Mutation review of a helical minibinder against a Bacillota DUF2344 protein

The site on this DUF2344 domain-containing protein from Bacillota posed a problem of mixed chemistry. Its strands exposed hydrophobic side chains among serines and charged residues, and the neighbouring loops were largely polar. A binder had to cover the nonpolar surface without burying polar groups that had no partner.

Target sequence: MKVRIKFSKSGSMVYIGHLDIMRYFQKAIRRSGLPIKYSEGFNPHQIMSFAAPLGVGLSSSGEYMDIELKEFVPSQEALQRLQAAMVDGMEVTSFRYLPDNTKNAMSSVNAASYILSYKHPEKFPYTITELQAAKKAFFDDAGTIPIIKKTKKGERELDLKPLIYDFTISEVCNSCGDSGIIFSLLVSTGSTDNIKPELVLDHFFRSMGKTDLGKYDFFIHREDMLTGQAPDFVSLGEIGHDKE

Starting binder, 74 residues: SEEIKELRKEIKALRLAIRFITVIIMHLEDEYEKADKKDKKEIKAIIKELKKIKRVLFSILMAVERAYRKAKKQ

The two are predicted to dock like this:
């Protein structure tokens, strides 16, 4: 029986790498007592697979792993048992049974949604008005966004325009005593075109003549991973269903 | 149709609210790591309440998105 688990990564766990997250879940599932299936053969392992790795330093509210169970467990019960085995900074948010013939999470991912926030909002050098004008020129009015991407085989020319499904810049309410600018991106993700949000922002700021803002200047959060095609993407978490 | 337009407006508003809360949580989690023991307890309590609100908003967003897909399919 195939199950998709949705989880979040936050707090101190943000700095834990993908391999350590995988090992952590292997142990947590054992502690939970959930009847996970093991592979056959000489070196059996838990049948589990992750949708995609999350880079070190990124938080997320929409990570996914697929497992196989030997027997049915009600979704609410399984969620509670697995959550009880988690540490602070890791939360399991759904435990859903997949329809037969469902592609695994890794093969299903076509897009991911991100938000980015400058770590030091008091020092951010641009107003929302300046950013909206720059975005209009860089993205809204552009027919193409040609870039040079480095690969193992050398440099590759790539057009970002068809790979950015949404690019929105918002300002949080100043009357609340907080001030900040939110960059929101929906980008192509998967085996063919895996667009990192920092790549988009790097080229955006380069278009403004700014080359010294990078990945480590922003909090980066993956909101969710999605399947389907633009404009009708569906969350990986909505493919399965709760069973009681 | 008018139903589809209203659902789009609701989705946009819910996404913005969730993103706003997410940014606040990210900044608070950074402050939590820097804070002393007394302040850590206060910051953690605020983060906990914001995460509860975010979960409720996300649940509503998923329901509205399902309604939107159903309406557009017909």
């Amino acid at each position: 029986m195939k199950v998709r688990i949705k989880f979040s990564k936050s707090g101190s766990m943000v700095y834990i790498g993908h391999l350590d997250i995988m090992r952590y879940f292997q142990k947590a599932i054992r502690r939970s007592g959930l009847p996970i299936k093991y592979s056959e053969g000489f070196n059996p392992h838990q049948i589990m697979s992750f949708a995609a790795p999350l880079g070190v330093g990124l938080s997320s509210s929409g990570e996914y792993m697929d497992i196989e169970l030997k027997e049915f467990v009600p979704s609410q019960e399984a969620l509670q048992r697995l959550q009880a085995a988690m540490v602070d900074g890791m939360e399991v948010t759904s435990f859903r049974y997949l329809p037969d013939n469902t592609k695994n999470a890794m093969s299903s991912v076509n897009a991911a949604s991100y938000i980015l926030s400058y770590k030091h909002p008091e020092k951010f050098p641009y107003t929302i008005t300046e950013l909206q004008a720059a975005k209009k020129a860089f993205f809204d009015d552009a027919g193409t966004i040609p870039i040079i991407k480095k690969t193992k085989k050398g440099e590759r020319e790539l057009d970002l325009k068809p790979l950015i499904y949404d690019f929105t810049i918002s300002e949080v309410c100043n009357s609340c005593g907080d001030s900040g600018i939110i960059f929101s991106l929906l980008v192509s993700t998967g085996s063919t075109d895996n667009i990192k949000p920092e790549l988009v922002l790097d080229h955006f700021f380069r278009s403004m003549g700014k080359t010294d803002l990078g990945k480590y200047d922003f909090f980066i959060h993956r909101e969710d991973m999605l399947t389907g095609q633009a404009p009708d993407f569906v969350s990986l978490g909505e493919i399965g269903h709760d069973k009681e | 149709s008018e139903e589809i337009k209203e659902l789009r407006k609701e989705i946009k508003a819910l996404r913005l609210a969730i993103r706003f809360i997410t940014v606040i949580i990210m900044h608070l989690e950074d402050e939590y790591e820097k804070a002393d023991k007394k302040d850590k307890k206060e910051i953690k309590a605020i983060i906990k309440e914001l995460k509860k609100i975010k979960r409720v908003l996300f649940s509503i967003l998923m329901a509205v998105e399902r309604a939107y897909r159903k309406a557009k399919k017909q």

All structures and binding outcomes described here came from structure prediction, and none was measured.

In the starting model, the binder's first helix lay across target I115, V172, I182, F219 and H221, while its second helix formed salt bridges with target D88, E91 and E238. Each round mutated the parent sequence, meaning the best design up to that point, and was judged against it.

Round 1 tested K54H in the second helix, where the lysine only grazed target S61 and H221. The mutation was predicted to impair binding severely. The binder adopted a different pose, with H54 hydrogen bonding to the backbone of target Y15 and resting against I16. The histidine may have encouraged a competing placement, since the lysine had little contact to lose.

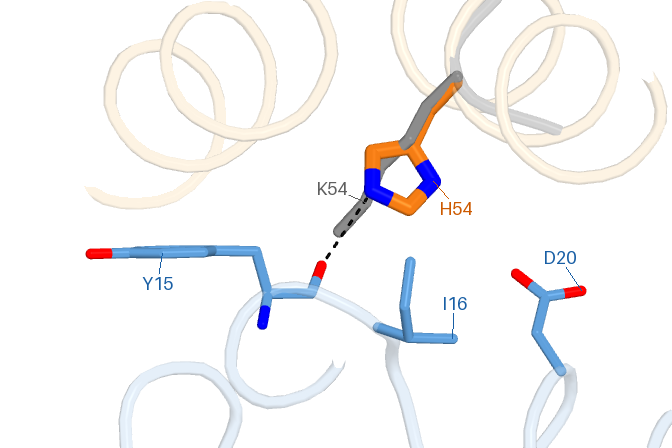
K54H near target Y15, I16 and D20, with the old binder laid onto the new pose, the old side chain in gray, the new one in orange and target residues in blue. Each close-up shows one of several predicted models, with close polar atoms joined by dashes; the discussion ignores those that don't recur across predictions.

Round 2 made R19P in the first helix, replacing an arginine that lay against target I115 and formed a salt bridge with E223. The calculation strongly disfavored it, and the binder could not be placed reliably. Proline cannot pair with a carboxylate and lacks the amide hydrogen a helix needs, so both contact and helix probably suffered.

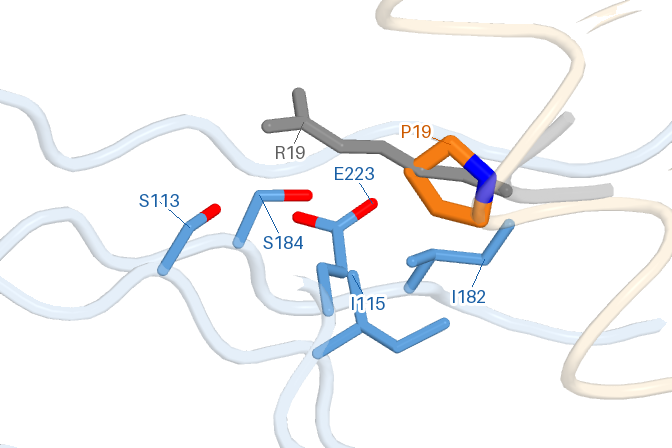
R19P overlaid on the parent pose, with target I115, S184 and E223.

Round 3 introduced F58I at a second-helix position in slight contact with target K6. The modelled interface deteriorated sharply, leaving no dependable pose. So small a contact did not explain the result, although a β-branched residue may have supported the helix less well than phenylalanine.

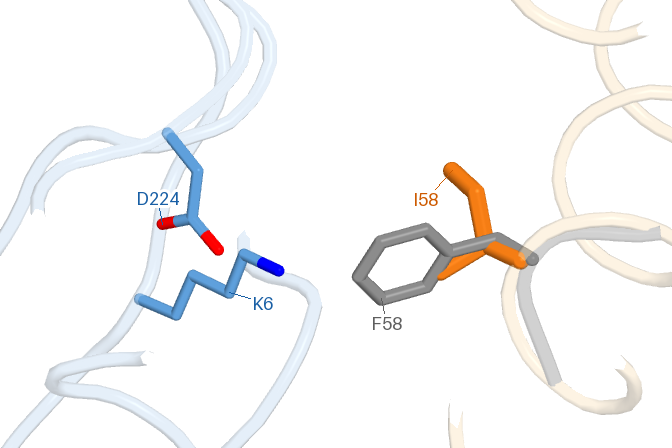
F58I overlaid on the parent pose, beside target K6 and D224.

Round 4 tried H27D. This first-helix histidine hydrogen bonded to target S117 and sat against K119, P121 and F219. Predicted binding was greatly impaired, and no convincing complex emerged. Aspartate probably failed to replace the ring's packing while bringing a charge that is costly to bury beside proline and phenylalanine.

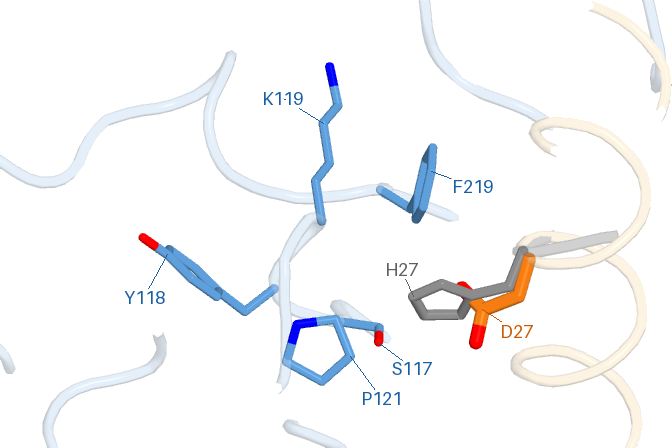
H27D overlaid on the parent pose, among target S117, K119, P121 and F219.

Round 5 placed K72L near the end of the second helix, where the lysine just reached target D232. The calculation heavily disfavored the variant, whose placement became uncertain. Losing a positive charge near an acidic loop may have mattered, though the effect was larger than that marginal contact suggested.

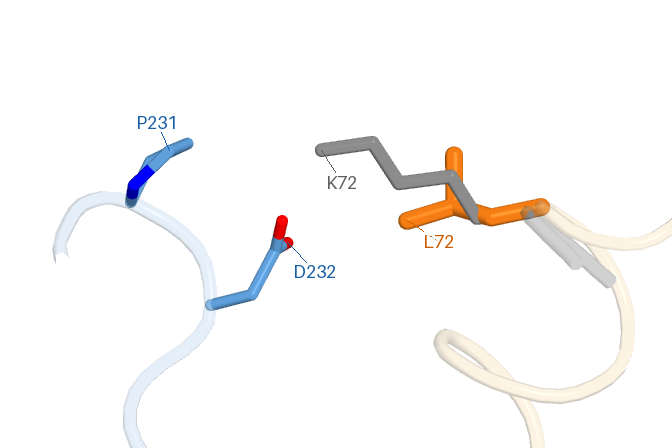
K72L overlaid on the parent pose, near target P231 and D232.

Round 6 tested M26L in the first helix, where methionine rested on target F219 and H221. The mutation was predicted to improve binding and entered the parent sequence. Leucine kept only the packing against F219, so extra contact was not the explanation. With fewer rotatable bonds than methionine, it may have given up less freedom in settling against the ring.

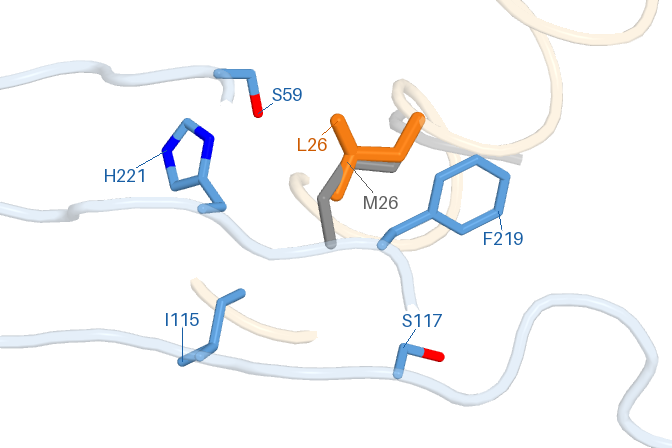
M26L with target I115, S117, F219 and H221.

Round 7 combined L16I/T22V/E29V/K44I. In the first helix, L16 touched target V172, T22 lay against target I115 and H221, and E29 hydrogen bonded to target S10 and the G11 backbone. In the second, K44 paired with target D88. The modelled interface deteriorated badly, and the set was dropped. V22 preserved its packing, but I16 and V29 made only glancing contact, I44 made none that persisted, and binder K51 lost its hydrogen bond to target S10. The loss of polar interactions was a plausible cause, though no single mutation could be blamed.

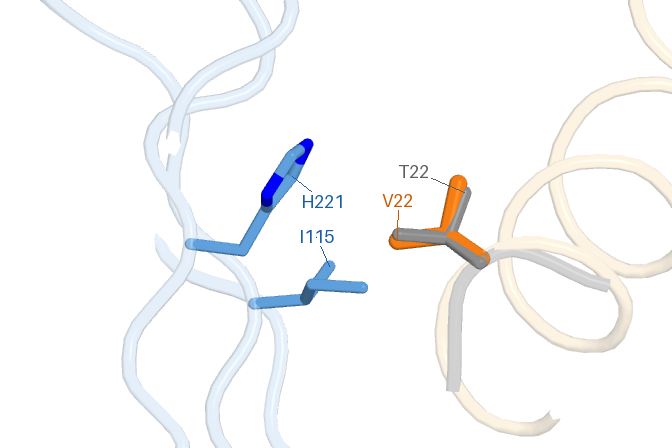
T22V against target I115 and H221.

Round 8 made R55N, replacing a second-helix arginine that formed a salt bridge with target E91. Predicted binding was essentially unchanged, and the parent sequence was kept. Asparagine found no lasting partner, and the contacts of binder L16 with target V172 and binder K51 with target S10 also disappeared. All of these interactions therefore seemed dispensable in this background.

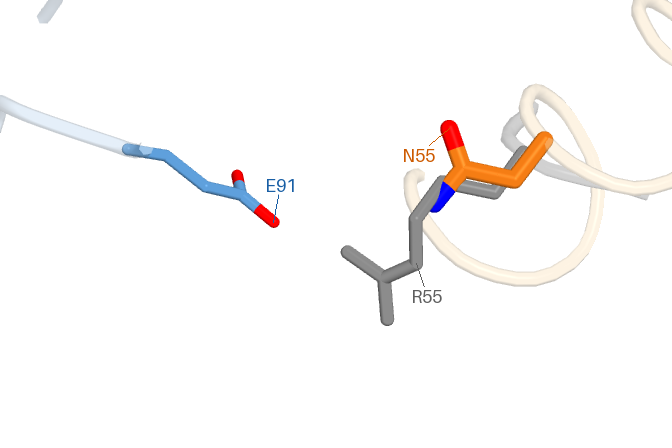
R55N beside target E91.

Round 9 introduced L16N/L26F/E33P/K54E. Binder L16 and L26 lay against target V172 and F219 respectively, while E33 skimmed target S12 and K54 skimmed target S61 and H221. The combination was strongly disfavored by the calculation, which gave no trustworthy pose. A proline in the helix, crowding at position 26, lost hydrophobic contact and a reversed charge were all possible causes that could not be separated.

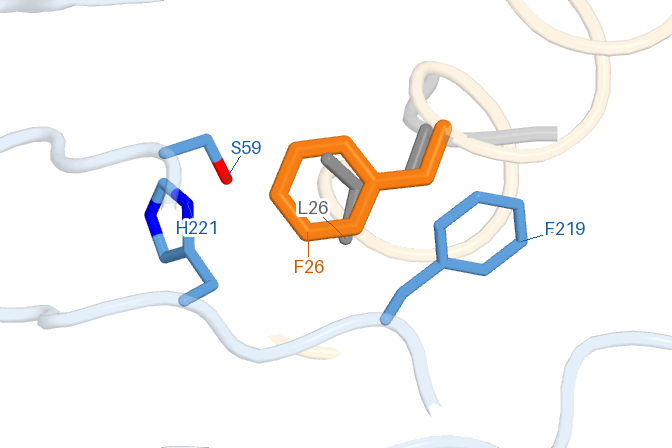
L26F overlaid on the parent pose, with target S59, F219 and H221.

Round 10 tried K44R at the lysine that paired with target D88. The mutation was predicted to impair binding severely. Arginine kept the charge but held no stable contact with the target, and binder K51 again lost its bond to target S10. That bond had been lost without penalty in round 8, so the missing D88 salt bridge was the likelier cause. The longer, flat-ended arginine may not have suited its geometry.

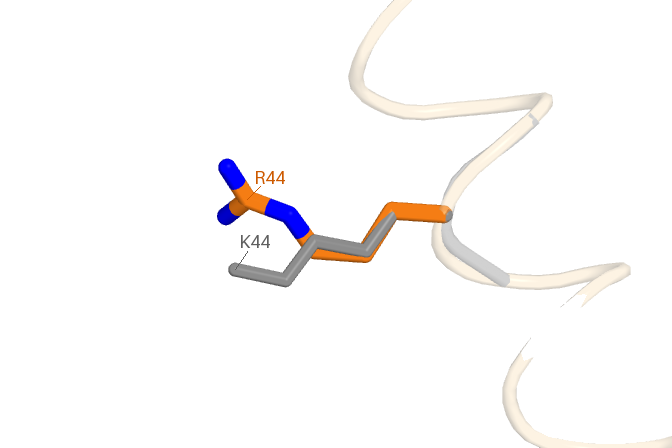
K44R with the old binder laid onto the new pose and no target residue close enough to draw.

Round 11 applied K54H to the parent sequence carrying M26L, in which the lysine still only brushed target S61 and H221. The modelled interface improved, and the mutation was carried forward. H54 itself scarcely met S61, but farther along the helix R66 regained its salt bridge to target E238 and K72 formed one with target D232. The benefit thus appeared indirect, perhaps a small adjustment in how the helix sat. Only M26L distinguished this variant from that of round 1, so the predicted effect of the histidine depended on the surrounding sequence.

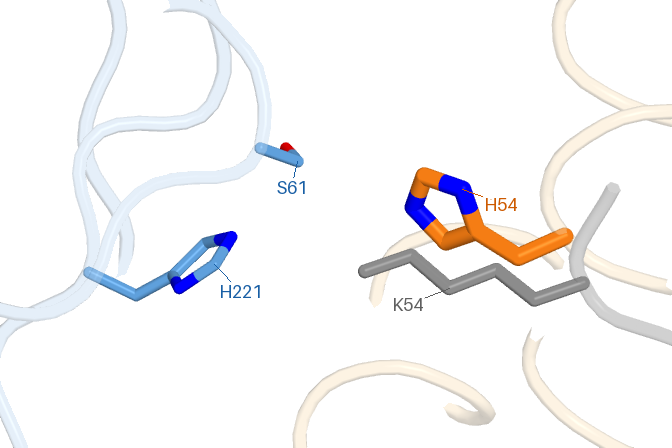
K54H near target S61 and H221.

Round 12 changed the first helix with T22S/L26N/H27I/E29T. T22 had rested on target I115 and H221, L26 on target F219, and H27 on target K119, P121 and F219, while E29 hydrogen bonded to target S10 and G11. Predicted binding fell steeply, and the binder had no well-defined position. Together the mutations probably removed too much packing around F219 and too much reach toward the S10 loop, but their individual shares were unknown.

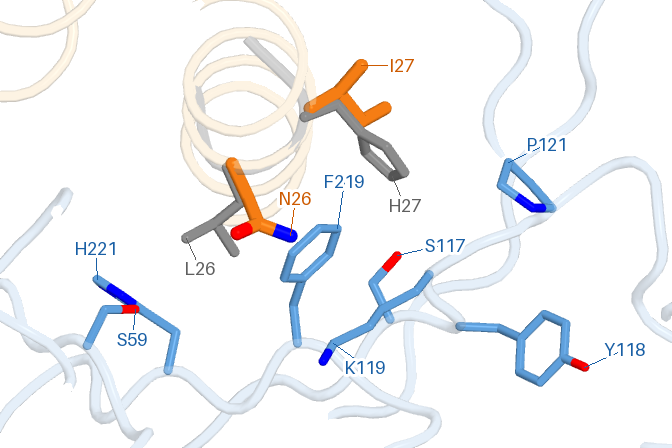
L26N and H27I overlaid on the parent pose, with target K119, P121, F219 and H221.

Round 13 changed the same helix with F20V/I24R/H27F/E29Y. F20 lay against target V172 and C173, I24 had no regular partner, H27 sat against target K119, P121 and F219, and E29 bonded to target S10 and G11. The calculation favored the set, and all four mutations joined the parent sequence. V20 kept the contact with V172, R24 stayed off the target, and F27 took over the histidine's packing partners. Y29 hydrogen bonded to S10 and lay against S10 and G11, while binder R19 stopped packing against target S184. Phenylalanine may have suited the nonpolar surface better, and tyrosine offered a ring along with a hydrogen-bonding group, but no mutation was tested alone.

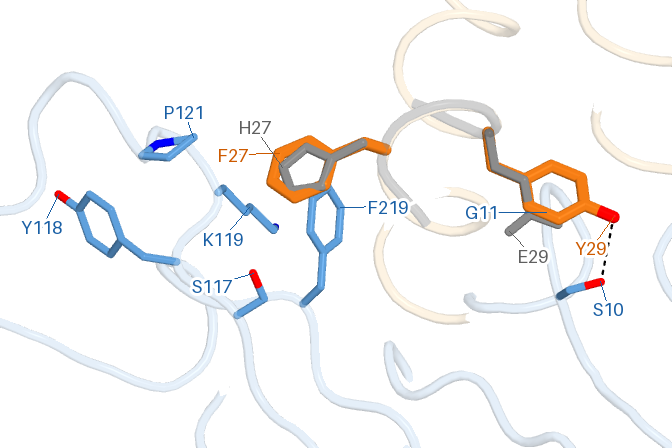
H27F and E29Y with target S10, G11, K119, P121 and F219.

Round 14 tested V23L, at a first-helix valine seated against target S117 and I182. The modelled interface deteriorated, and valine was retained. Leucine reached the same partners, but binder F27 lost its packing against target K119, suggesting that the larger side chain displaced its neighbour one turn along the helix.

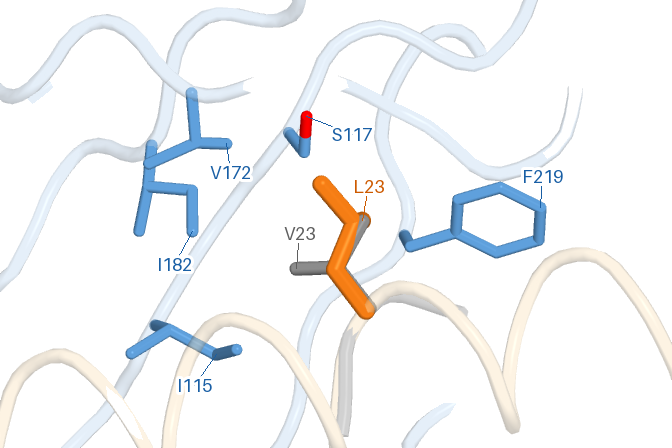
V23L among target I115, S117, V172, I182 and F219.

Round 15 made K48R at a second-helix position with no consistent target contact. The calculation showed no real preference, and the parent sequence stood. Arginine did not engage the target either, as might be expected of a like-charged exchange away from the interface.

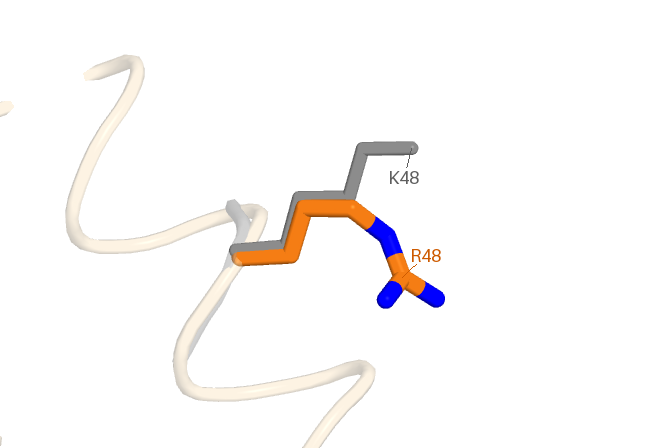
K48R, with no target residue near enough to be shown.

Round 16 combined R19M/F58Y/M62R/K72D. R19 lay against target I115, hydrogen bonded to S184 and paired with E223. In the second helix, F58 lightly touched target K6 and D224, M62 rested on target E238, and K72 paired with target D232. The set was predicted to impair binding and was not kept. Y58 gained a hydrogen bond and R62 a salt bridge, both to target D224. However, M19 offered only packing against target I115 and I182, and D72 put a negative charge close to target D232. The lost polar contacts and added repulsion probably outweighed the gains, leaving the separate value of F58Y and M62R unresolved.

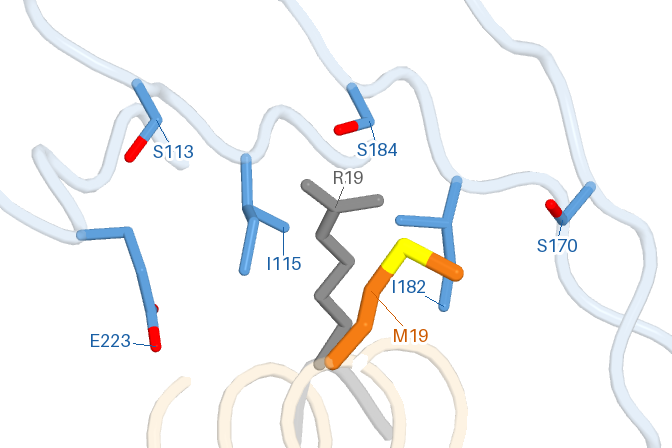
R19M with target I115, I182, S184 and E223.

The best design overall came from round 13 and carried F20V/I24R/M26L/H27F/E29Y/K54H. The calculation favored it over the starting binder by a wide margin, and its interface was predicted with confidence.

Final sequence: SEEIKELRKEIKALRLAIRVITVRILFLYDEYEKADKKDKKEIKAIIKELKKIHRVLFSILMAVERAYRKAKKQ

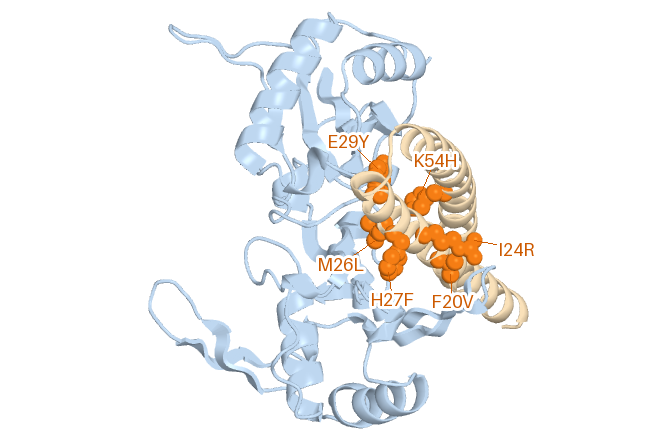
The whole final complex, with the target in pale blue, the binder in pale orange and side chains that differ from the start as orange spheres.

Taken together, the predictions favored a first helix that fitted closely over the target's exposed strands. Its core was T22 on target I115 and H221, a compact valine at 23 on target S117 and I182, leucine at 26 on target F219, and a ring at 27 against target K119, P121 and F219. Valine at 20 sufficed to contact target V172. On either side, the favored designs joined packing with polar chemistry, using arginine at 19 for target I115, S184 and E223, and a long hydrogen-bonding residue at 29, tyrosine in the best design, for the target's S10 loop.

On the second helix, the predictions favored positive charges facing the target's acidic residues, most clearly lysine at 44 for D88 and lysine at 72 for D232. Binder R66 paired with target E238 but was never varied, whereas positions 48 and 55 tolerated the substitutions tried. The calculation disfavored proline at 19, leucine at 23, aspartate at 27, arginine at 44, isoleucine at 58 and loss of the positive charge at 72. It favored histidine at 54 only once leucine was in place at 26.